# Residue replacements in a minibinder against a Bacillota (2Fe-2S) ferredoxin domain-containing protein

The target was a (2Fe-2S) ferredoxin domain-containing protein from Bacillota.

Target sequence: MSNRPFRISIRFCGGCNPRIDRRRIAAEMKDCLVKSGYVVIYNSLNADFIIYLSGCTANCARRYSGSSTPAAVIAANTLDAVVVAEEQLGMQAIKKVRDSIGKLEKPLSS

Starting minibinder: SPEAMRAAAEFSGDMEAAELALDQGDKLLMREPLSNLRDVRRRLLRNGMFHKARRARRMIRRLERALQ

Predicted starting complex, target first:
Amino acid sequence: MSNRPFRISIRFCGGCNPRIDRRRIAAEMKDCLVKSGYVVIYNSLNADFIIYLSGCTANCARRYSGSSTPAAVIAANTLDAVVVAEEQLGMQAIKKVRDSIGKLEKPLSS
Amino acid sequence: SPEAMRAAAEFSGDMEAAELALDQGDKLLMREPLSNLRDVRRRLLRNGMFHKARRARRMIRRLERALQ
């Protein structure tokens, strides 16, 4: 109980023509992340990792992002501009979260 | 205007997050969308986007009721 749990933000980008079921994908990611011990929040920039969730290829998250926070960008049927089957988008984004958090948990000294 | 376009995009995202939080019945997930919607509603009003501002107000009321 000594460590603050990592905070993962799922942030919706609106106004785009949806090509994926963002609400279903977000709910699946939230359930998996909470089960893994992370704190999940919606639409916050105050997090250790941000999953941007856009429904189209136009990535509106890049229009508003100036944050250095580690991120995964789901836009339409892509993850970080790589085409991914819709049913795999959530798990691939979670994999990126786990890989990123693993680096943060390493001792600061090499 | 750029500010109006930004407010509209934020409104759409915040409405989606609010709908999901309400559907899940998770009060902790409602707090940030509620705060965001209050801010974006003021910006929508300042930009004359009254249709969206009315929708934001209705969602704010839904969130407030769910948090009581």

All structures and binding outcomes here were computational estimates, and none was measured.

## Alanine 17 to threonine

The alanine 17 to threonine mutant was compared with the parent sequence (the best design so far, here the starting one), and its predicted binding was far inferior. Ala17, in the binder's first helix, had rested against the target's Phe12 and Asn43. With threonine, no reliable complex could be modelled. A branched, polar side chain may have been too much for a space that suited a methyl group.

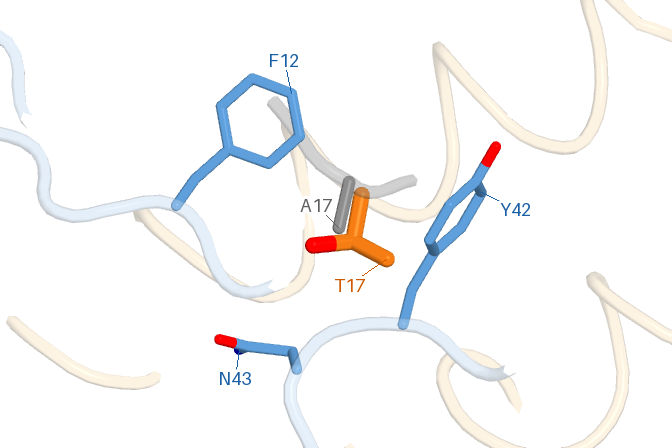
Alanine 17 to threonine beside the target's Phe12, Tyr42 and Asn43, with the old side chain gray, the new one orange and target residues blue. Each close-up shows one of several predicted models, with close polar atoms joined by dashes; the text counts only contacts that most of the models share.

## Glutamate 16 to asparagine

Relative to the parent sequence, glutamate 16 to asparagine seemed to leave predicted complex formation about the same. The first-helix glutamate had lain against the target's Phe12 and Arg23. Asparagine kept the Phe12 contact and hydrogen bonded to Arg23, so a negative charge appeared dispensable here. The parent kept its glutamate.

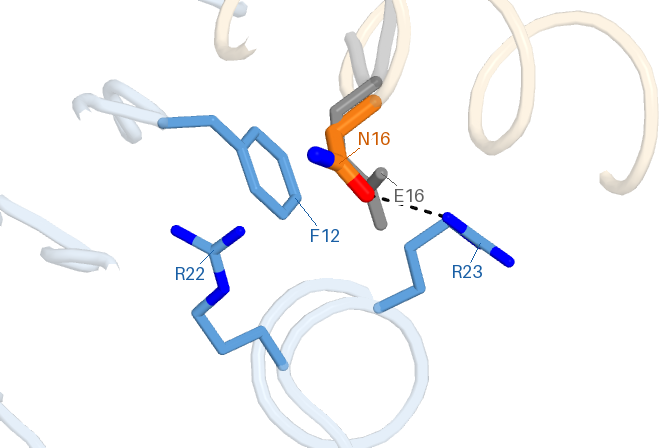
Glutamate 16 to asparagine with the target's Phe12, Arg22 and Arg23.

## Glutamate 16 to aspartate

Introducing the glutamate 16 to aspartate replacement left the binder's predicted affinity essentially unchanged. Aspartate still touched the target's Phe12 but traded the contact with Arg23 for a salt bridge to Arg22. This position seemed to tolerate different polar side chains, and the new ion pair brought no net benefit. Glutamate again stayed.

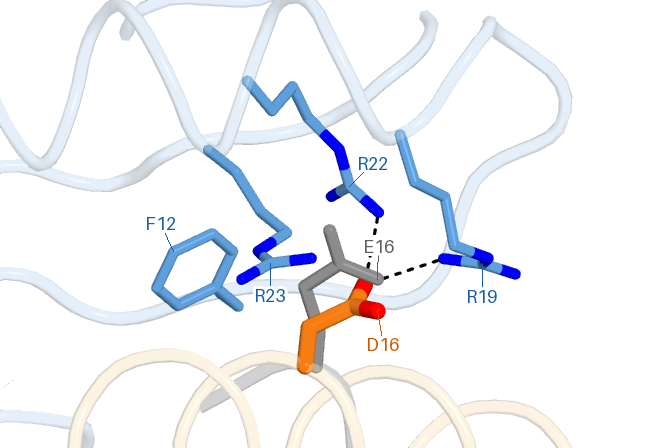
Glutamate 16 to aspartate with the target's Phe12, Arg19, Arg22 and Arg23.

## Alanine 17 to tyrosine

In the alanine 17 to tyrosine mutant, the binder's modelled hold on the target was much weaker. Where alanine had fitted against the target's Phe12 and Asn43, tyrosine gave no dependable bound structure. Aromatic rings can stack well, but there was probably no room for one here.

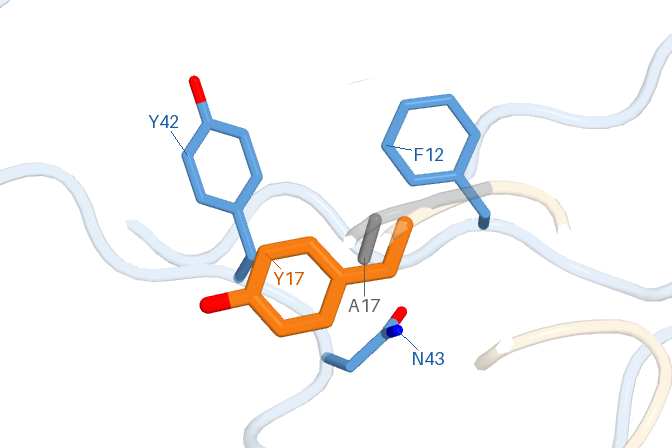
Alanine 17 to tyrosine near the target's Phe12, Tyr42 and Asn43.

## Proline 33 to isoleucine

Proline 33 to isoleucine was likely a setback for predicted binding. Pro33, in the binder's second helix, had only grazed the target's Tyr42, yet the mutant could not be placed on the target with confidence. Losing so light a contact hardly explained that. Proline restricts the backbone and may have helped set the local shape.

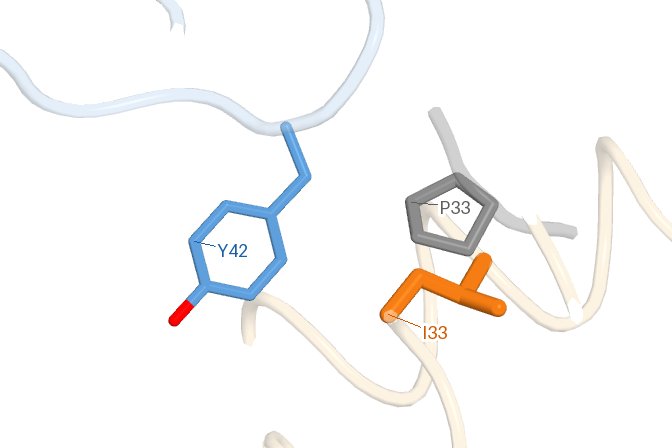
Proline 33 to isoleucine beside the target's Tyr42.

## Alanine 17 to glutamine

Alanine 17 to glutamine, applied to this binder, yielded a far looser predicted binder. Alanine's fit against the target's Phe12 and Asn43 gave way to an uncertain binding arrangement. Glutamine is flexible and unbranched near the backbone, so size looked like the problem it shared with threonine and tyrosine.

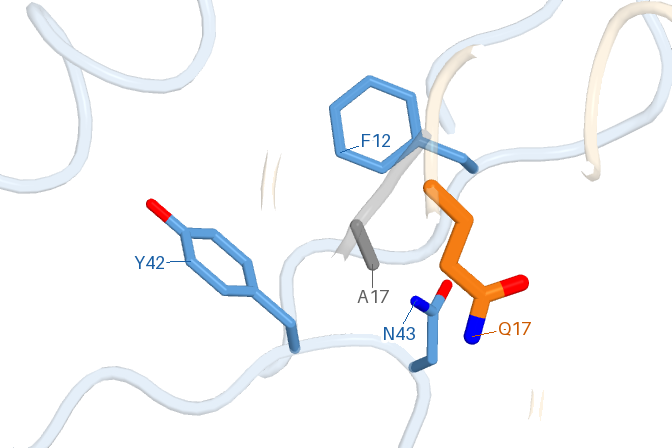
Alanine 17 to glutamine with the target's Phe12, Tyr42 and Asn43.

## Aspartate 23 to methionine

Set against the parent sequence, the aspartate 23 to methionine mutant was about equal in computed binding. Both side chains, at this first-helix position, merely brushed the target's Arg23. In this parent the aspartate apparently had little interaction to lose, and methionine added little. The replacement was not kept.

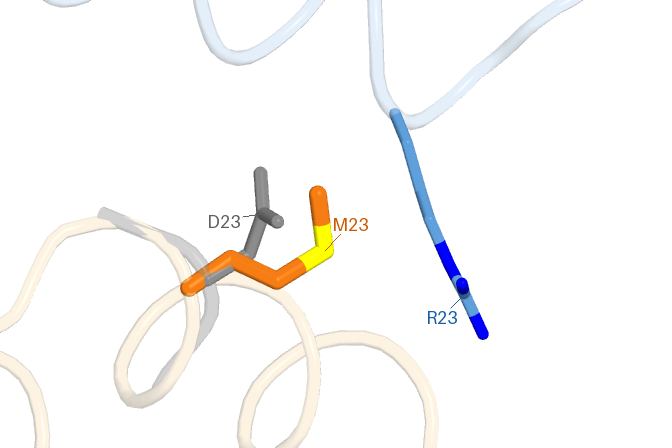
Aspartate 23 to methionine near the target's Arg23.

## Alanine 21 to arginine

Alanine 21 to arginine seemed, in the modelling, to strongly disfavor complex formation. Ala21, a helical turn beyond the binder's Ala17, had sat against the target's Tyr42, and arginine left no credible docked structure. Its bulk could have crowded that ring, and its positive charge may have been unwelcome near the target's Lys30.

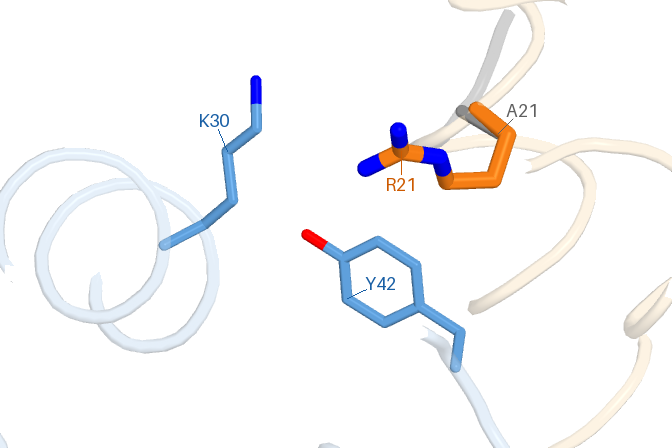
Alanine 21 to arginine with the target's Lys30 and Tyr42.

## Glutamate 19 to aspartate

Introducing the glutamate 19 to aspartate replacement increased predicted affinity. Glu19, in the first helix, had scarcely reached the target's Arg23, whereas aspartate formed a salt bridge with it. The binder's Leu20 also came against Arg23, while its Glu16 left that arginine and paired with the target's Arg22.

The charge was unchanged, so the gain plausibly came from the shorter side chain placing its carboxylate better. This mutant became the parent sequence.

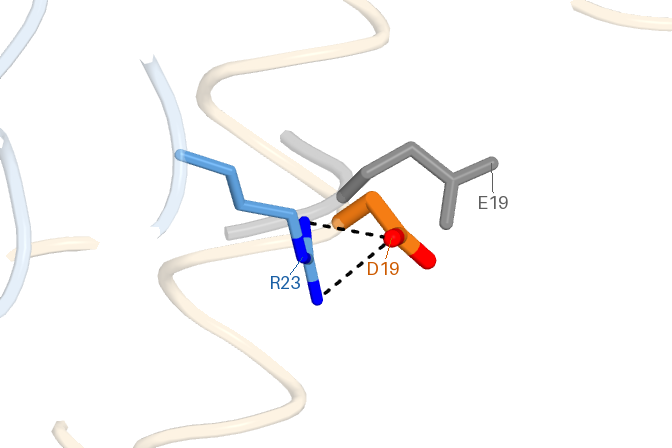
Glutamate 19 to aspartate beside the target's Arg23.

## Aspartate 14 to asparagine

In the aspartate 14 to asparagine mutant, the binder's hold on the target was predicted to be stronger. The first-helix aspartate had hydrogen bonded to the target's Asn43, but asparagine only skimmed it, and the binder's Ala17 lost contact with the target's Phe12. These contacts did not explain the gain, though a neutral amide may be easier than a carboxylate to withdraw from water. Asn14 was carried forward with Asp19.

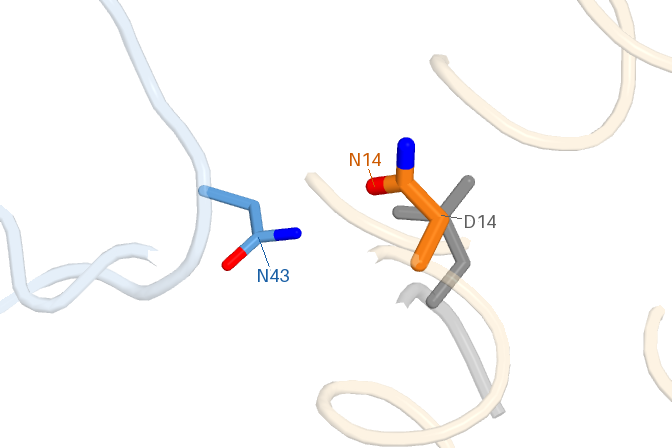
Aspartate 14 to asparagine beside the target's Asn43.

## Leucine 29 to tyrosine

Leucine 29 to tyrosine was likely a step backward in modelled binding. Leu29, in the second helix, had nestled against the target's Lys30, Ile41 and Tyr42. Tyrosine kept Lys30 and Tyr42 but touched Val40 instead of Ile41, and the binder's Gln24 gained a packing contact with Tyr42. The flat, polar-tipped ring presumably matched this largely hydrophobic patch less well than leucine.

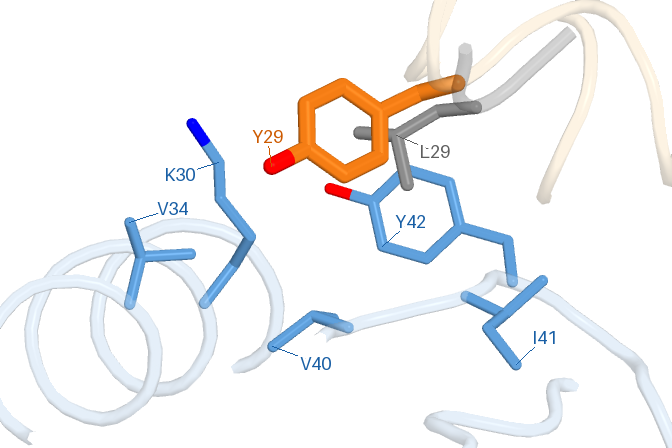
Leucine 29 to tyrosine with the target's Lys30, Val40, Ile41 and Tyr42.

## Alanine 17 to glutamine, with Asn14 and Asp19

Alanine 17 to glutamine, applied to the updated parent sequence, yielded a much looser binder in the predictions. Ala17 now lay against the target's Tyr42 and Asn43, and glutamine again produced no trustworthy complex. The shift in alanine's neighbors had apparently opened no extra space.

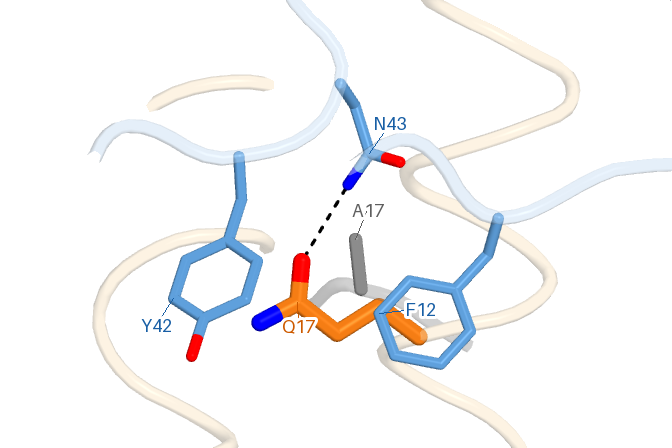
Alanine 17 to glutamine near the target's Phe12, Tyr42 and Asn43.

## Aspartate 26 to alanine

The aspartate 26 to alanine mutant was set against the parent sequence, and its computed binding was inferior. Asp26, in the loop between the binder's helices, was only marginally in touch with the target's Lys30 in this parent, though it had formed a salt bridge there in the starting design. Alanine made no lasting contact with the target. Even a loose charge attraction may have mattered, or aspartate may have supported the loop's shape.

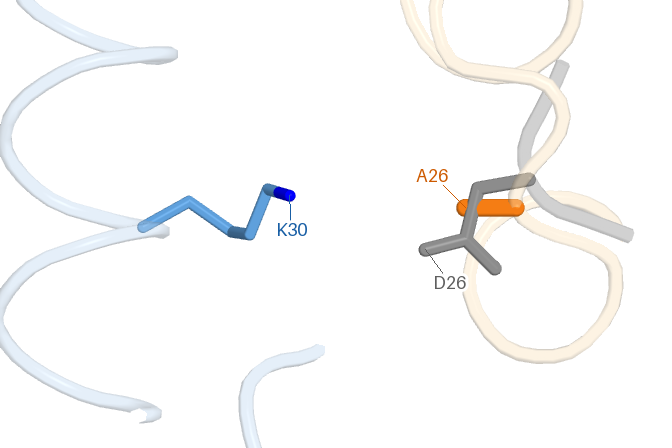
Aspartate 26 to alanine near the target's Lys30.

## Aspartate 26 to phenylalanine

Relative to the parent sequence, aspartate 26 to phenylalanine was predicted to disfavor complex formation sharply. The ring leaned on the target's Lys30, which aspartate had only brushed, so more contact did not mean a better design. Like alanine, phenylalanine removed the negative charge, and its bulk may have added a further penalty in the loop.

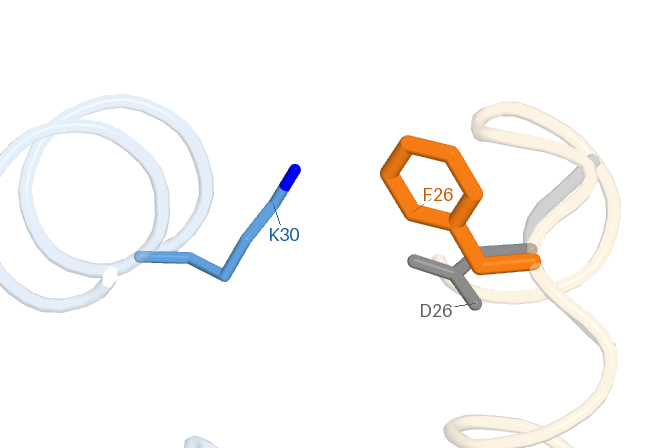
Aspartate 26 to phenylalanine beside the target's Lys30.

## Glycine 13 to serine

Introducing the glycine 13 to serine replacement greatly increased predicted affinity. Gly13, in the first helix, had hydrogen bonded to the target's Asn43 through its backbone. Serine kept that bond and added hydrogen bonds to Asn43 and to the backbone of the target's Phe12. The binder's Ala17 regained contact with Phe12 while losing it with Asn43.

A small hydroxyl seemed well suited to linking these polar groups at close range. Ser13 joined Asn14 and Asp19 in the parent sequence.

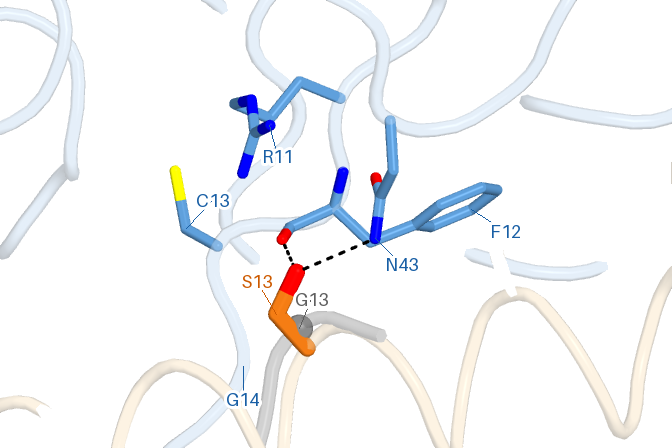
Glycine 13 to serine with the target's Phe12, Cys13, Gly14 and Asn43.

## Asparagine 14 to leucine

In the asparagine 14 to leucine mutant, the binder's expected hold on the target was far weaker. In the serine-containing parent, Asn14 hydrogen bonded to the target's Asn43. Leucine, similar in size but unable to make that bond, hardly met the residue. Together with the aspartate comparison, this suggested a preference for a polar but uncharged side chain.

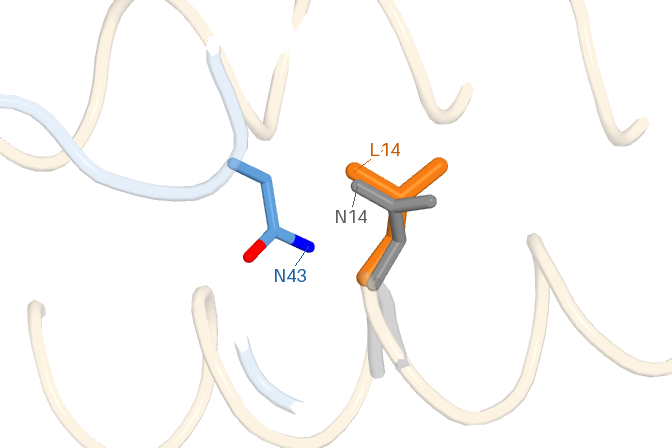
Asparagine 14 to leucine beside the target's Asn43.

## Aspartate 23 to methionine, with Ser13, Asn14 and Asp19

Aspartate 23 to methionine was likely a setback for predicted binding in this parent. The binder's Asp23 now formed a salt bridge with the target's Arg23, and methionine could only lie against the arginine. The same replacement had been neutral when aspartate was hardly engaged, so its cost seemed to depend on whether there was an ion pair to break.

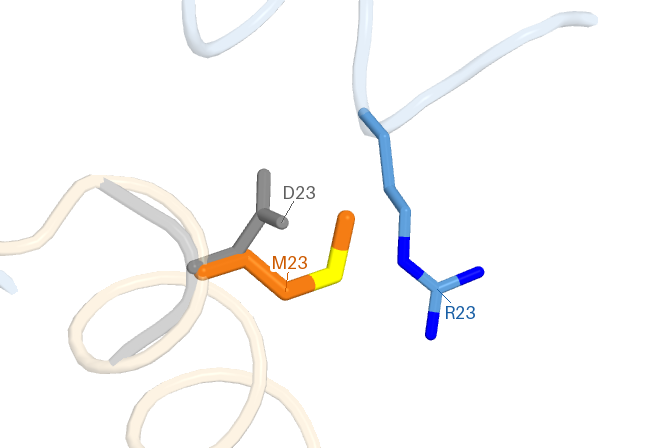
Aspartate 23 to methionine with the target's Arg23.

## Serine 13 to glutamine

Serine 13 to glutamine, applied to this binder, yielded a far looser modelled binder. Glutamine kept the bonds involving the target's Phe12 backbone and its own backbone, and pressed against the target's Phe12 and Cys13, but lost serine's additional hydrogen bond to the target's Asn43.

Elsewhere, the binder's Ala9 met the target's Tyr64, and its Glu16 touched the target's Gly14 and hydrogen bonded to that backbone. However, the binder's Glu10 lost its salt bridge to the target's Arg11 and its hydrogen bond to Tyr64. The longer side chain probably nudged the helix out of its preferred seat.

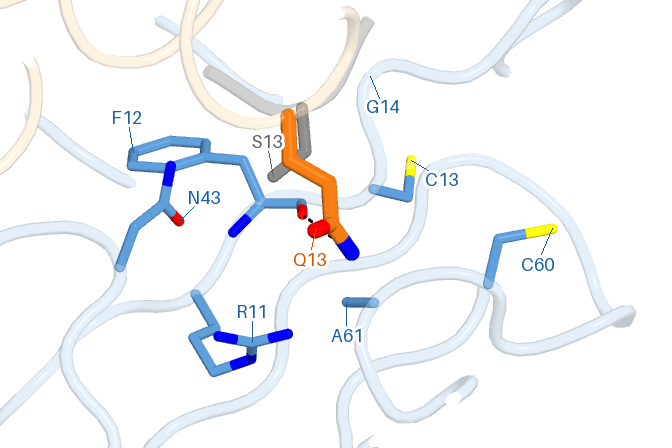
Serine 13 to glutamine with the target's Arg11, Phe12, Cys13, Gly14 and Asn43.

## Alanine 17 to tryptophan

Set against the parent sequence, the alanine 17 to tryptophan mutant was far inferior in predicted binding. Ala17 had been tucked against the target's Phe12 and Tyr42, and with tryptophan the modelling reached no convincing complex. As with every larger residue tried here, crowding was the likeliest cause.

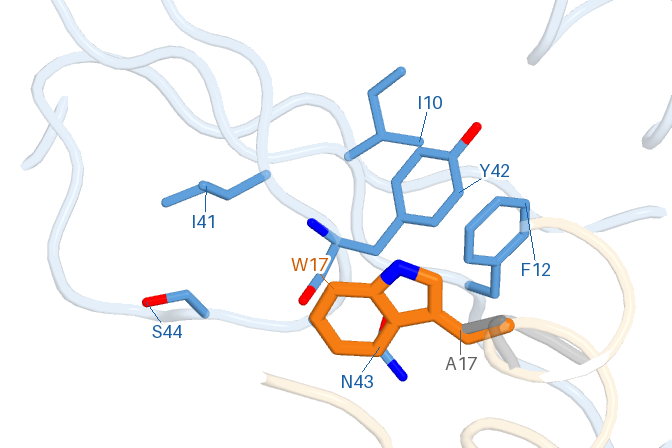
Alanine 17 to tryptophan, laid onto the parent's pose, with the target's Phe12, Ile41, Tyr42 and Asn43.

## The resulting design

The best design combined glycine 13 to serine, aspartate 14 to asparagine and glutamate 19 to aspartate. Its predicted binding was far better than that of the starting design, and its interface was modelled with confidence.

Final minibinder: SPEAMRAAAEFSSNMEAADLALDQGDKLLMREPLSNLRDVRRRLLRNGMFHKARRARRMIRRLERALQ

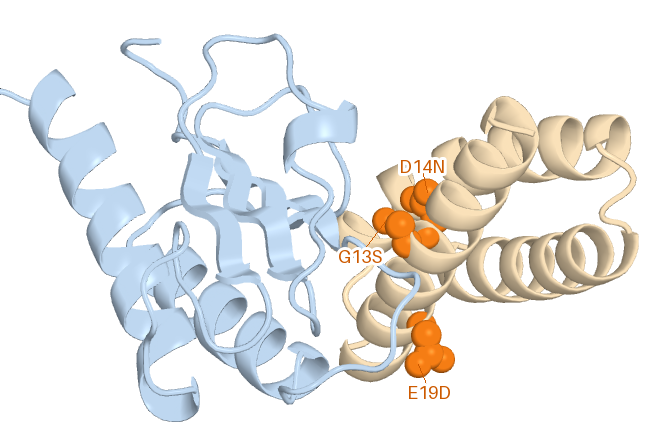
The whole final complex, with the target pale blue, the binder pale orange and side chains that differ from the start shown as orange spheres.

## What this target wanted from a binder

The predictions favored a first helix lying close against the target's Phe12, Tyr42 and Asn43, with small side chains at the tightest points. Binder position 17 favored alanine over everything else tried, and position 21 favored alanine over arginine. Serine at 13 and asparagine at 14 supplied compact, neutral hydrogen bonding to the target's Asn43, with serine also reaching the Phe12 backbone. Leucine suited binder position 29, against the target's Val40, Ile41 and Tyr42. The binder's Leu20 also covered the target's aromatic rings, although it was never varied.

Around that center, the predictions favored acidic residues facing the target's basic ones: aspartates at binder positions 19 and 23 for Arg23, and at 26 for Lys30. The binder's Glu10, also never varied, paired with the target's Arg11. Binder position 16 accepted glutamate, aspartate or asparagine when tested in the starting design.

The changes to avoid, by these predictions, were added bulk at binder positions 17, 21 and 29, a long side chain at 13, hydrophobic replacements for Asn14 or the engaged aspartates, and isoleucine in place of Pro33. Small, well-placed polar groups did more for modelled binding than larger side chains that simply touched more of the target.